Engineer: The target is antibiotic biosynthesis monooxygenase: MTTATATATETTSADGAAPGQSAPIRVILRMEVFPEMAADFEKVWLTIGEAIATEPANLGQTLVKSNEAVGLYFVFTEWTTEKEFRDFEVSARHTLHRQKLKPYRRSGAMDVTEVVFRLEPTGR

The starting minibinder is: GFKRLYRRMIRAYLRAARSGSPEDVAEFERLLSRLLHDPDFDASLLSEDEREALAQAIRYNQFGPPQ

Here is the predicted structure of the unmutated complex.
């Protein structure tokens, strides 16, 4: 019988490492990028992502490209708290960086989400 | 200070969101850019309500009206 274990976002669970903070929220972006500009978009995104990675509240970022639709990208970002994300969101430096991405996309959307369950693998 | 510019920007945001006209959107974008480039701008000096309104304006600038 296989049992999945649900873990709350504030629970630290490390394989013998120093305590890490689980991300209580994830901010998810969906972007439809003009296909002819996608390579340049990825380079600009990476530069902005490196700047965001210096934020103490940022716990990680992943840019993914859809295998289902040309030019469709998602960004998954993790933050310590919603408040710290919202403080970052309104900062001048972040807003100016994100304006650089606007020419590359036909459309975009953002969701601020909370983690309800995060399941650890059990077959390791 | 930046508070007078902040208030001008918020009024322009609300007008653009209501009208949708290219002229109102352009004026809103100009004022938002001026605010964010103002060397005195500091979001920590805004109240919680002011920060929420700024976040709404920023999201409107990035993504347009909510779907």
């Amino acid at each position: 019988m296989t049992t999945a274990t649900a873990t709350a976002t504030e629970t630290t669970s490390a394989d013998g490492a120093a305590p890490g903070q689980s991300a209580p929220i994830r901010v998810i972006l969906r972007m439809e990028v003009f296909p002819e500009m996608a390579a340049d978009f990825e380079k600009v995104w990476l530069t902005i992502g490196e700047a965001i990675a210096t934020e103490p509240a940022n716990l990680g970022q992943t840019l993914v490209k859809s295998n289902e639709a040309v030019g469709l990208y998602f960004v998954f970002t993790e933050w310590t708290t919603e408040k710290e994300f919202r403080d970052f969101e309104v900062s001048a430096r972040h807003t100016l960086h994100r304006q650089k991405l606007k020419p590359y996309r036909r459309s975009g959307a953002m969701d601020v989400t909370e983690v309800v369950f995060r399941l650890e693998p059990t077959g390791r | 200070g930046f508070k007078r510019l902040y208030r001008r920007m918020i009024r322009a945001y609300l007008r653009a969101a209501r009208s949708g006209s290219p002229e109102d959107v352009a004026e809103f974008e100009r004022l938002l850019s001026r605010l964010l480039h103002d060397p005195d701008f500091d979001a920590s000096l805004l109240s919680e309500d002011e920060r929420e309104a700024l976040a709404q304006a920023i999201r409107y600038n990035q993504f347009g009206p909510p779907q």

Analyst: Every structure and outcome here comes from computed predictions, and none from measured binding.

Engineer: The first trial is F63→D, in the binder's third helix. What happens?

Analyst: It is predicted to be very harmful, so the starting design remains the baseline. The phenylalanine lies against the target's strand residues G108, A109 and M110, whereas the aspartate variant cannot be placed reliably. A short, charged side chain is probably a poor substitute on this largely nonpolar surface.

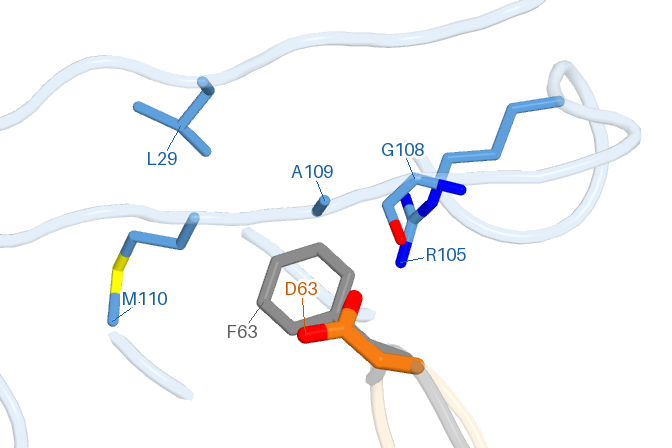
F63→D is overlaid on the earlier pose near target L29, R105, G108, A109 and M110, with the old side chain gray, the new one orange and target residues blue. Here and below, any dashes link polar atoms that lie close in one sampled model; a bond that most other predictions lack is treated as absent in the text.

Engineer: What about E52→D, in the same helix?

Analyst: That is predicted to be harmless but no real help, and the baseline keeps E52. Glutamate only grazes the target's R86, while the shorter aspartate forms a salt bridge with it. An added charge pair need not bring a net gain.

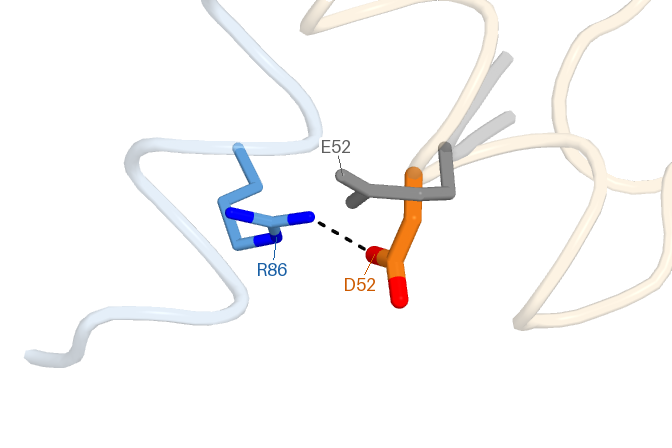
E52→D is shown beside target R86.

Engineer: And F41→Y, in the binder's loop before that helix?

Analyst: The predicted effect is positive, and Y41 enters the baseline. Either ring rests against target A92, but tyrosine adds a hydrogen bond to the backbone of target V90, which plausibly anchors the loop. Elsewhere, binder F63 picks up target L29, and binder L36 loses target A92.

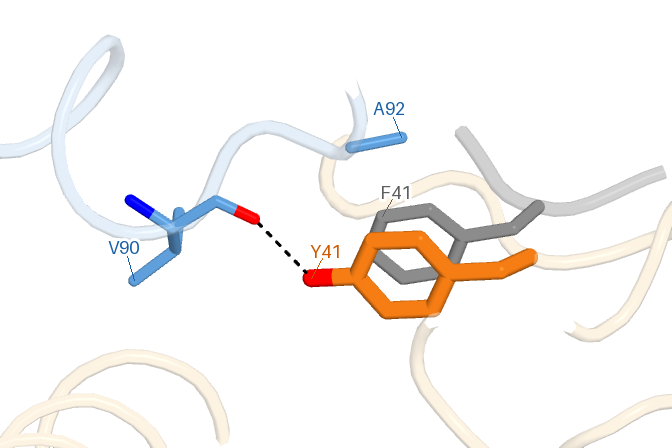
F41→Y appears with target V90 and A92.

Engineer: How do L32→Y in the second helix and A43→S in the loop fare together?

Analyst: They are predicted to stabilize the complex, and both carry forward. L32 has no consistent partner, while tyrosine brushes target R98 and Q99. Serine sits more fully against target V90 than alanine does. Binder L36 gains target Q99 and binder R51 gains target V90, although binder E29 loses its salt bridge to target K102 and binder F63 leaves target L29. This trial cannot tell which replacement matters.

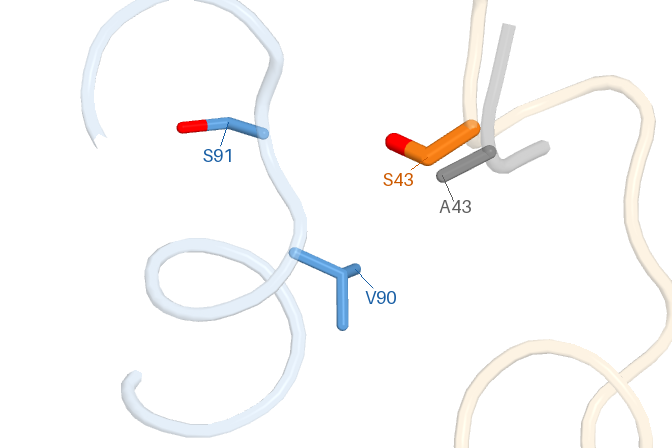
A43→S is shown near target V90 and S91.

Engineer: What does R59→Q do in the third helix?

Analyst: It is predicted to be harmful, so R59 stays. Arginine pairs with target E89 and leans on target M110, despite the nearby positive charge of target R86. Glutamine keeps only the M110 contact. Losing the salt bridge seems to outweigh any relief from repulsion, even though binder E29 pairs with target K102 again.

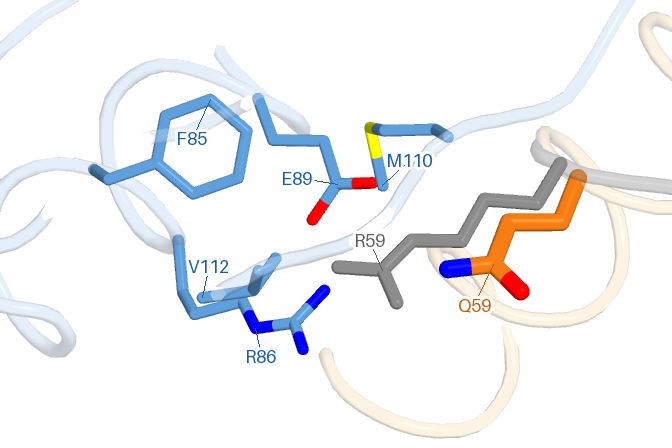
R59→Q is drawn with target F85, R86, E89, M110 and V112.

Engineer: And R51→H, earlier in that helix?

Analyst: The predicted effect is negative, leaving the baseline unchanged. Arginine forms a salt bridge with target D87, touches V90 and lies near the like-charged K83. Histidine still meets D87 and V90 and hydrogen-bonds to the backbone of target R86. Being shorter and mostly neutral, it probably cannot make up for the charge pair.

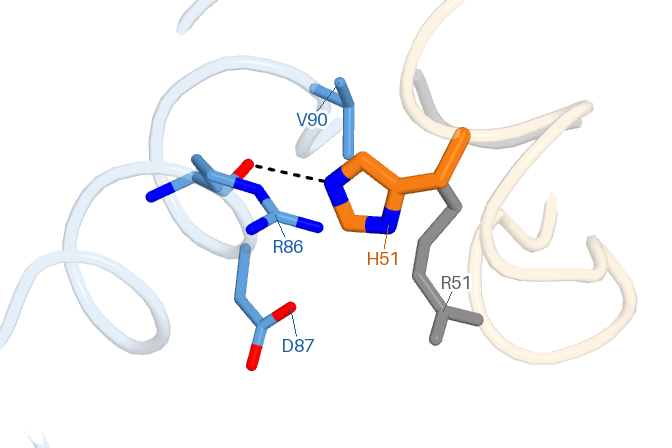
R51→H appears beside target R86, D87 and V90.

Engineer: What comes of combining L54→W and R59→L, both in the third helix?

Analyst: The pair is predicted to destabilize the complex greatly, and neither is kept. Tryptophan meets target V90, as L54 does. Leucine at 59 retains target M110 but gives up the salt bridge to E89. Binder Q62 also loses its backbone hydrogen bond to target R105, and binder F63 slips off M110. Added bulk and lost charge could both contribute.

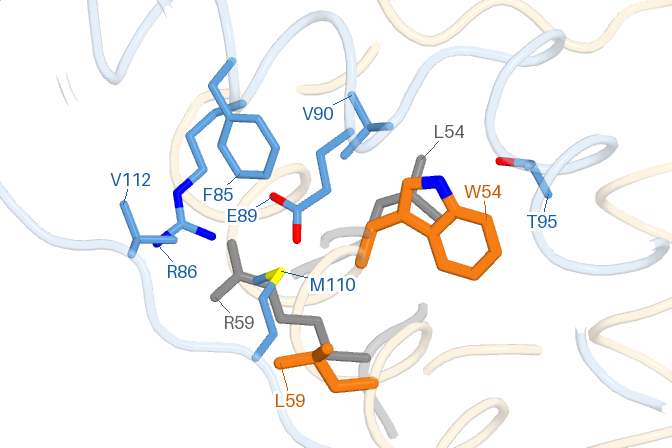
L54→W and R59→L are shown with target F85, R86, E89, V90, T95, M110 and V112.

Engineer: How about L36→I, in the second helix?

Analyst: This replacement is predicted to be helpful and joins the baseline. Leucine touches T95 and Q99 on a target helix, and isoleucine reaches L96 there as well. Binder Y41 also settles against target V90. The side chains are equal in size, so branching nearer the backbone apparently fits this surface better.

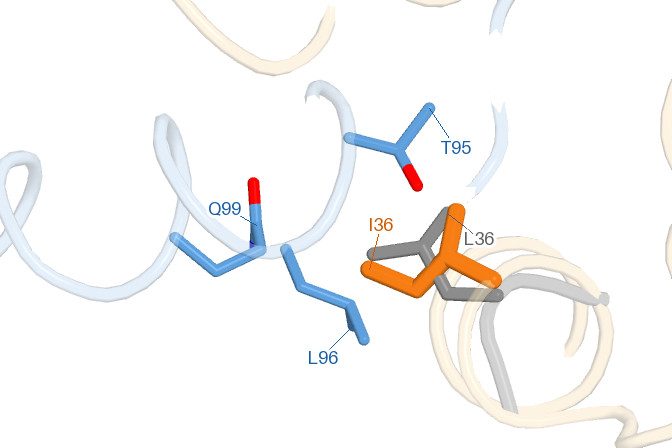
L36→I is drawn against target T95, L96 and Q99.

Engineer: What about L54→P together with F63→A, in the third helix?

Analyst: The predicted effect is strongly negative, and the baseline stands. L54 normally contacts target V90, and F63 covers target G108 through M110, but this variant has no dependable binding arrangement. Proline may disrupt the helix, and alanine removes the ring. Their shares of the loss cannot be separated.

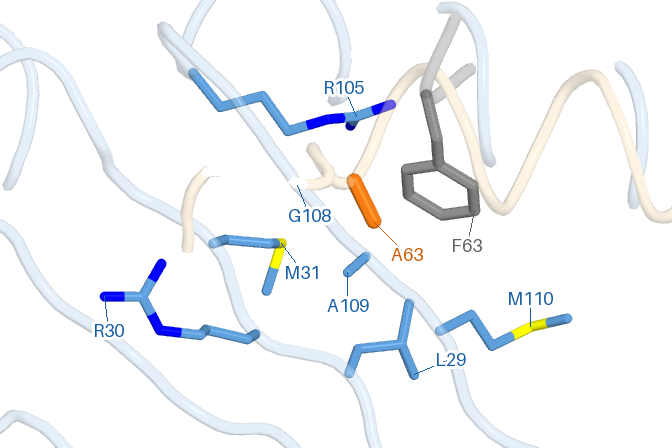
F63→A is superimposed on the earlier pose among target L29, R30, M31, R105, G108, A109 and M110.

Engineer: And Q62→F, near the end of that helix?

Analyst: It is predicted to stabilize the complex, making a new baseline. Glutamine rests on target R98 and hydrogen-bonds to Q99 and R105. Phenylalanine gives up those side-chain bonds, keeps the backbone bond to R105, and nestles among target M31, R98, L101, K102 and R105. Arginine and lysine have long hydrocarbon stems, so this charged patch can plausibly bury a ring. Binder N61 also gains hydrogen bonds to target Q99 and K102, binder I58 shifts from target R98 to T95, and the Y41 side chain on the binder sits less snugly against target V90.

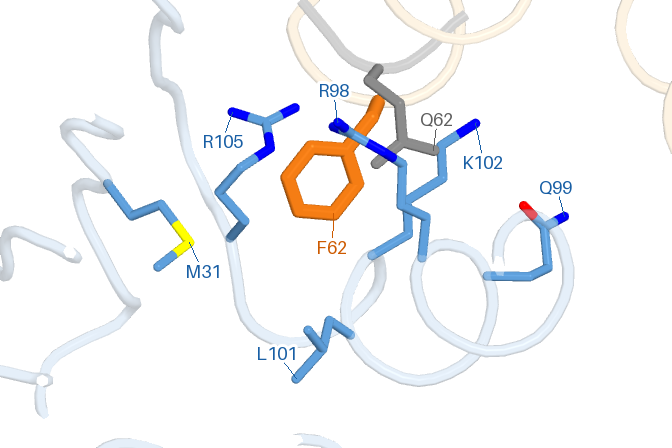
Q62→F appears among target M31, R98, Q99, L101, K102 and R105.

Engineer: What happens with S43→A, restoring the original loop residue?

Analyst: The predicted effect is neutral, and S43 stays. Both side chains contact target V90, so the hydroxyl seems dispensable. That hints that binder Y32 matters more in the earlier paired trial, though the baseline is now different.

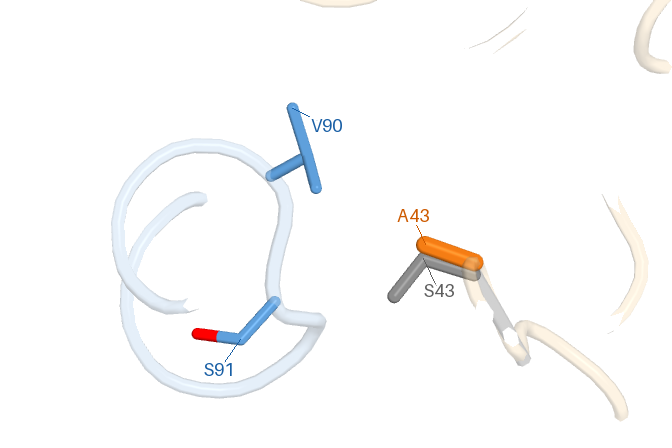
S43→A is shown next to target V90 and S91.

Engineer: How does I36→Q fare in the second helix?

Analyst: It is predicted to destabilize the complex and is dropped. Isoleucine spans target T95, L96 and Q99, while glutamine holds only T95. Binder E29 loses its salt bridge to target K102, binder N61 loses its bond to Q99, and binder I58 moves from T95 to target R98. A flexible, polar side chain probably covers this patch less well.

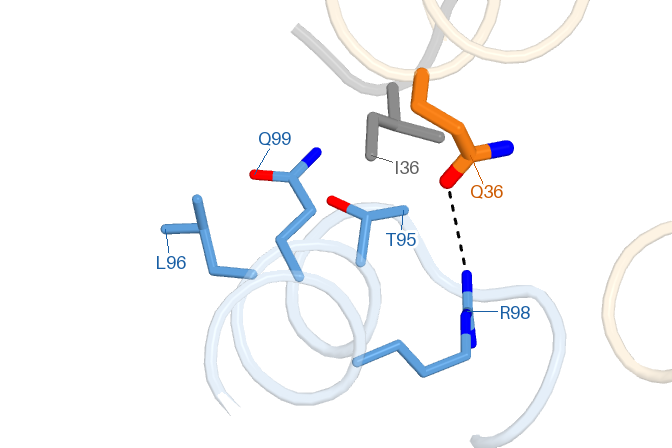
I36→Q is drawn with target T95, L96, R98 and Q99.

Engineer: And F63→Y, in the third helix?

Analyst: That is predicted to be harmful, so F63 remains. In this baseline, phenylalanine reaches target L29 and R98 as well as G108 through M110. Tyrosine keeps only the latter stretch, and binder I58 and N61 change as in the previous trial. The hydroxyl may be hard to accommodate without a hydrogen-bond partner.

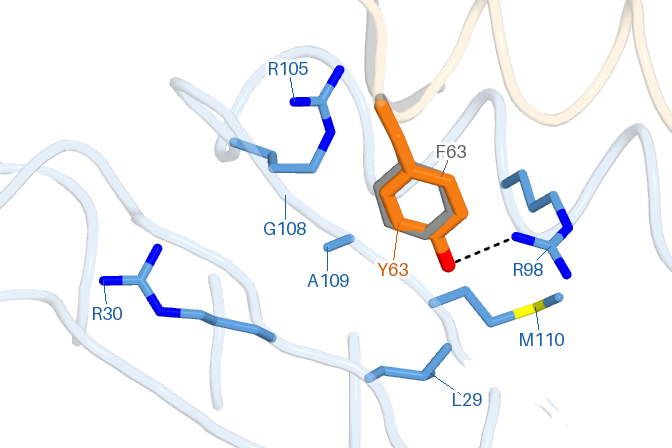
F63→Y appears with target L29, R30, R98, R105, G108, A109 and M110.

Engineer: What does A55→M do in the same helix?

Analyst: Its predicted effect is severely negative, and the baseline keeps alanine. A55 just skims target E89 and V90, and with methionine no trustworthy placement emerges. There may be too little room for a long side chain, but the contacts do not establish that.

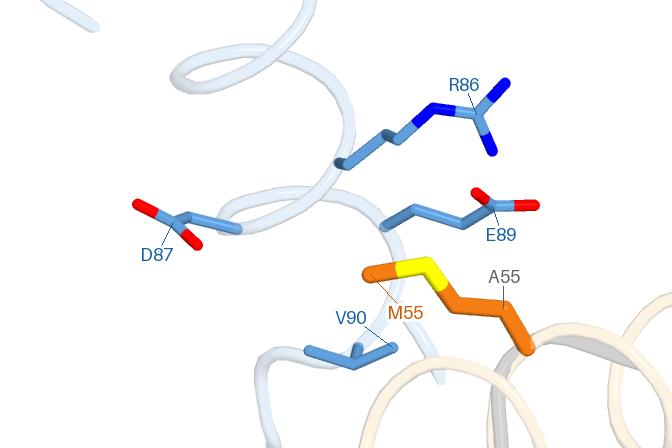
A55→M is laid over the earlier pose near target R86, D87, E89 and V90.

Engineer: What about Y41→F in the loop with F62→Q in the third helix?

Analyst: Together they are predicted to be very harmful, and neither carries forward. Position 41 keeps target A92 but loses S91 and the hydrogen bond to V90's backbone, although binder S43 now bonds there. Glutamine at 62 regains its polar bonds but no longer nestles against target M31, L101 and K102. Binder N61 also loses side-chain bonds to target Q99 and K102. The result agrees with the separate trials favoring Y41 and F62.

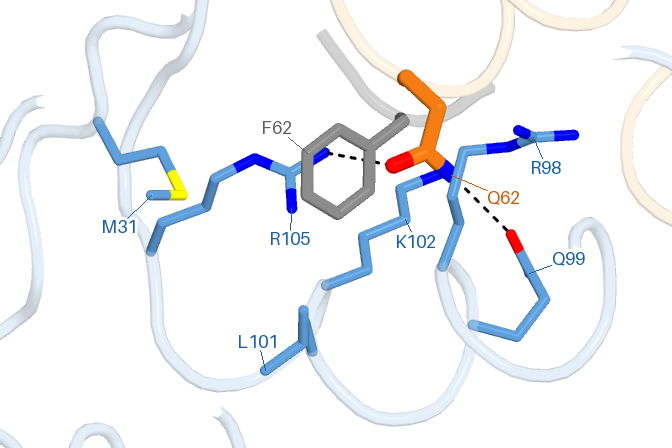
F62→Q is shown among target M31, R98, Q99, L101, K102 and R105.

Engineer: And I36→F, in the second helix?

Analyst: It is predicted to destabilize the complex markedly, so I36 stays. The ring touches target A92 and T95, abandoning L96 and Q99. Binder Y32 gains target T95, but binder I58 leaves it for R98, binder S43 loses target V90, and binder N61 loses its bond to Q99. The larger side chain seems to shift the neighboring interface.

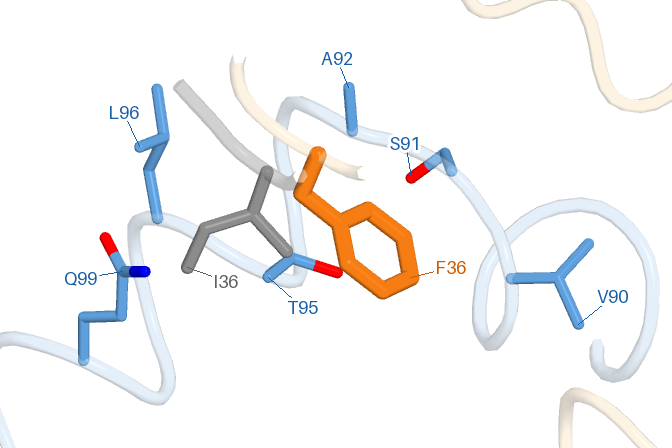
I36→F is drawn near target V90, S91, A92, T95, L96 and Q99.

Engineer: Which design comes out best overall?

Analyst: The one carrying L32→Y, L36→I, F41→Y, A43→S and Q62→F. Together these are predicted to stabilize the complex greatly relative to the start, and the interface is modelled with confidence. Its sequence is: GFKRLYRRMIRAYLRAARSGSPEDVAEFERLYSRLIHDPDYDSSLLSEDEREALAQAIRYNFFGPPQ

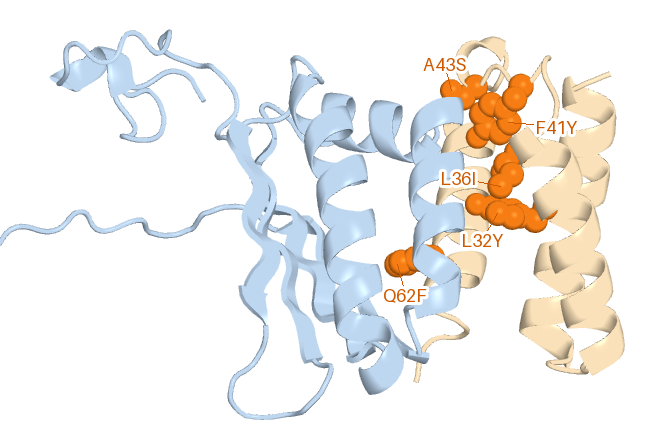
The whole final complex shows the target in pale blue and the binder in pale orange, with side chains that differ from the start as orange spheres.

Engineer: What does this target want from a binder?

Analyst: The predictions favor phenylalanines at binder positions 62 and 63, the first among target M31, L101 and the surrounding basic side chains, the second across target L29 and G108 through M110. Binder position 36 suits a compact, branched hydrophobe, with isoleucine fitting target T95, L96 and Q99. Binder position 41 suits tyrosine, which can hydrogen-bond to target V90's backbone while binder L54 and I58 rest against that same valine.

They also favor arginine at binder 59, paired with target E89, and at binder 51, although its salt bridge to target D87 is absent from the final model. They argue against aspartate or tyrosine at 63, glutamine or phenylalanine at 36, and methionine in place of the small A55. Tryptophan and proline at 54 are suspect too, but each appears only alongside another replacement.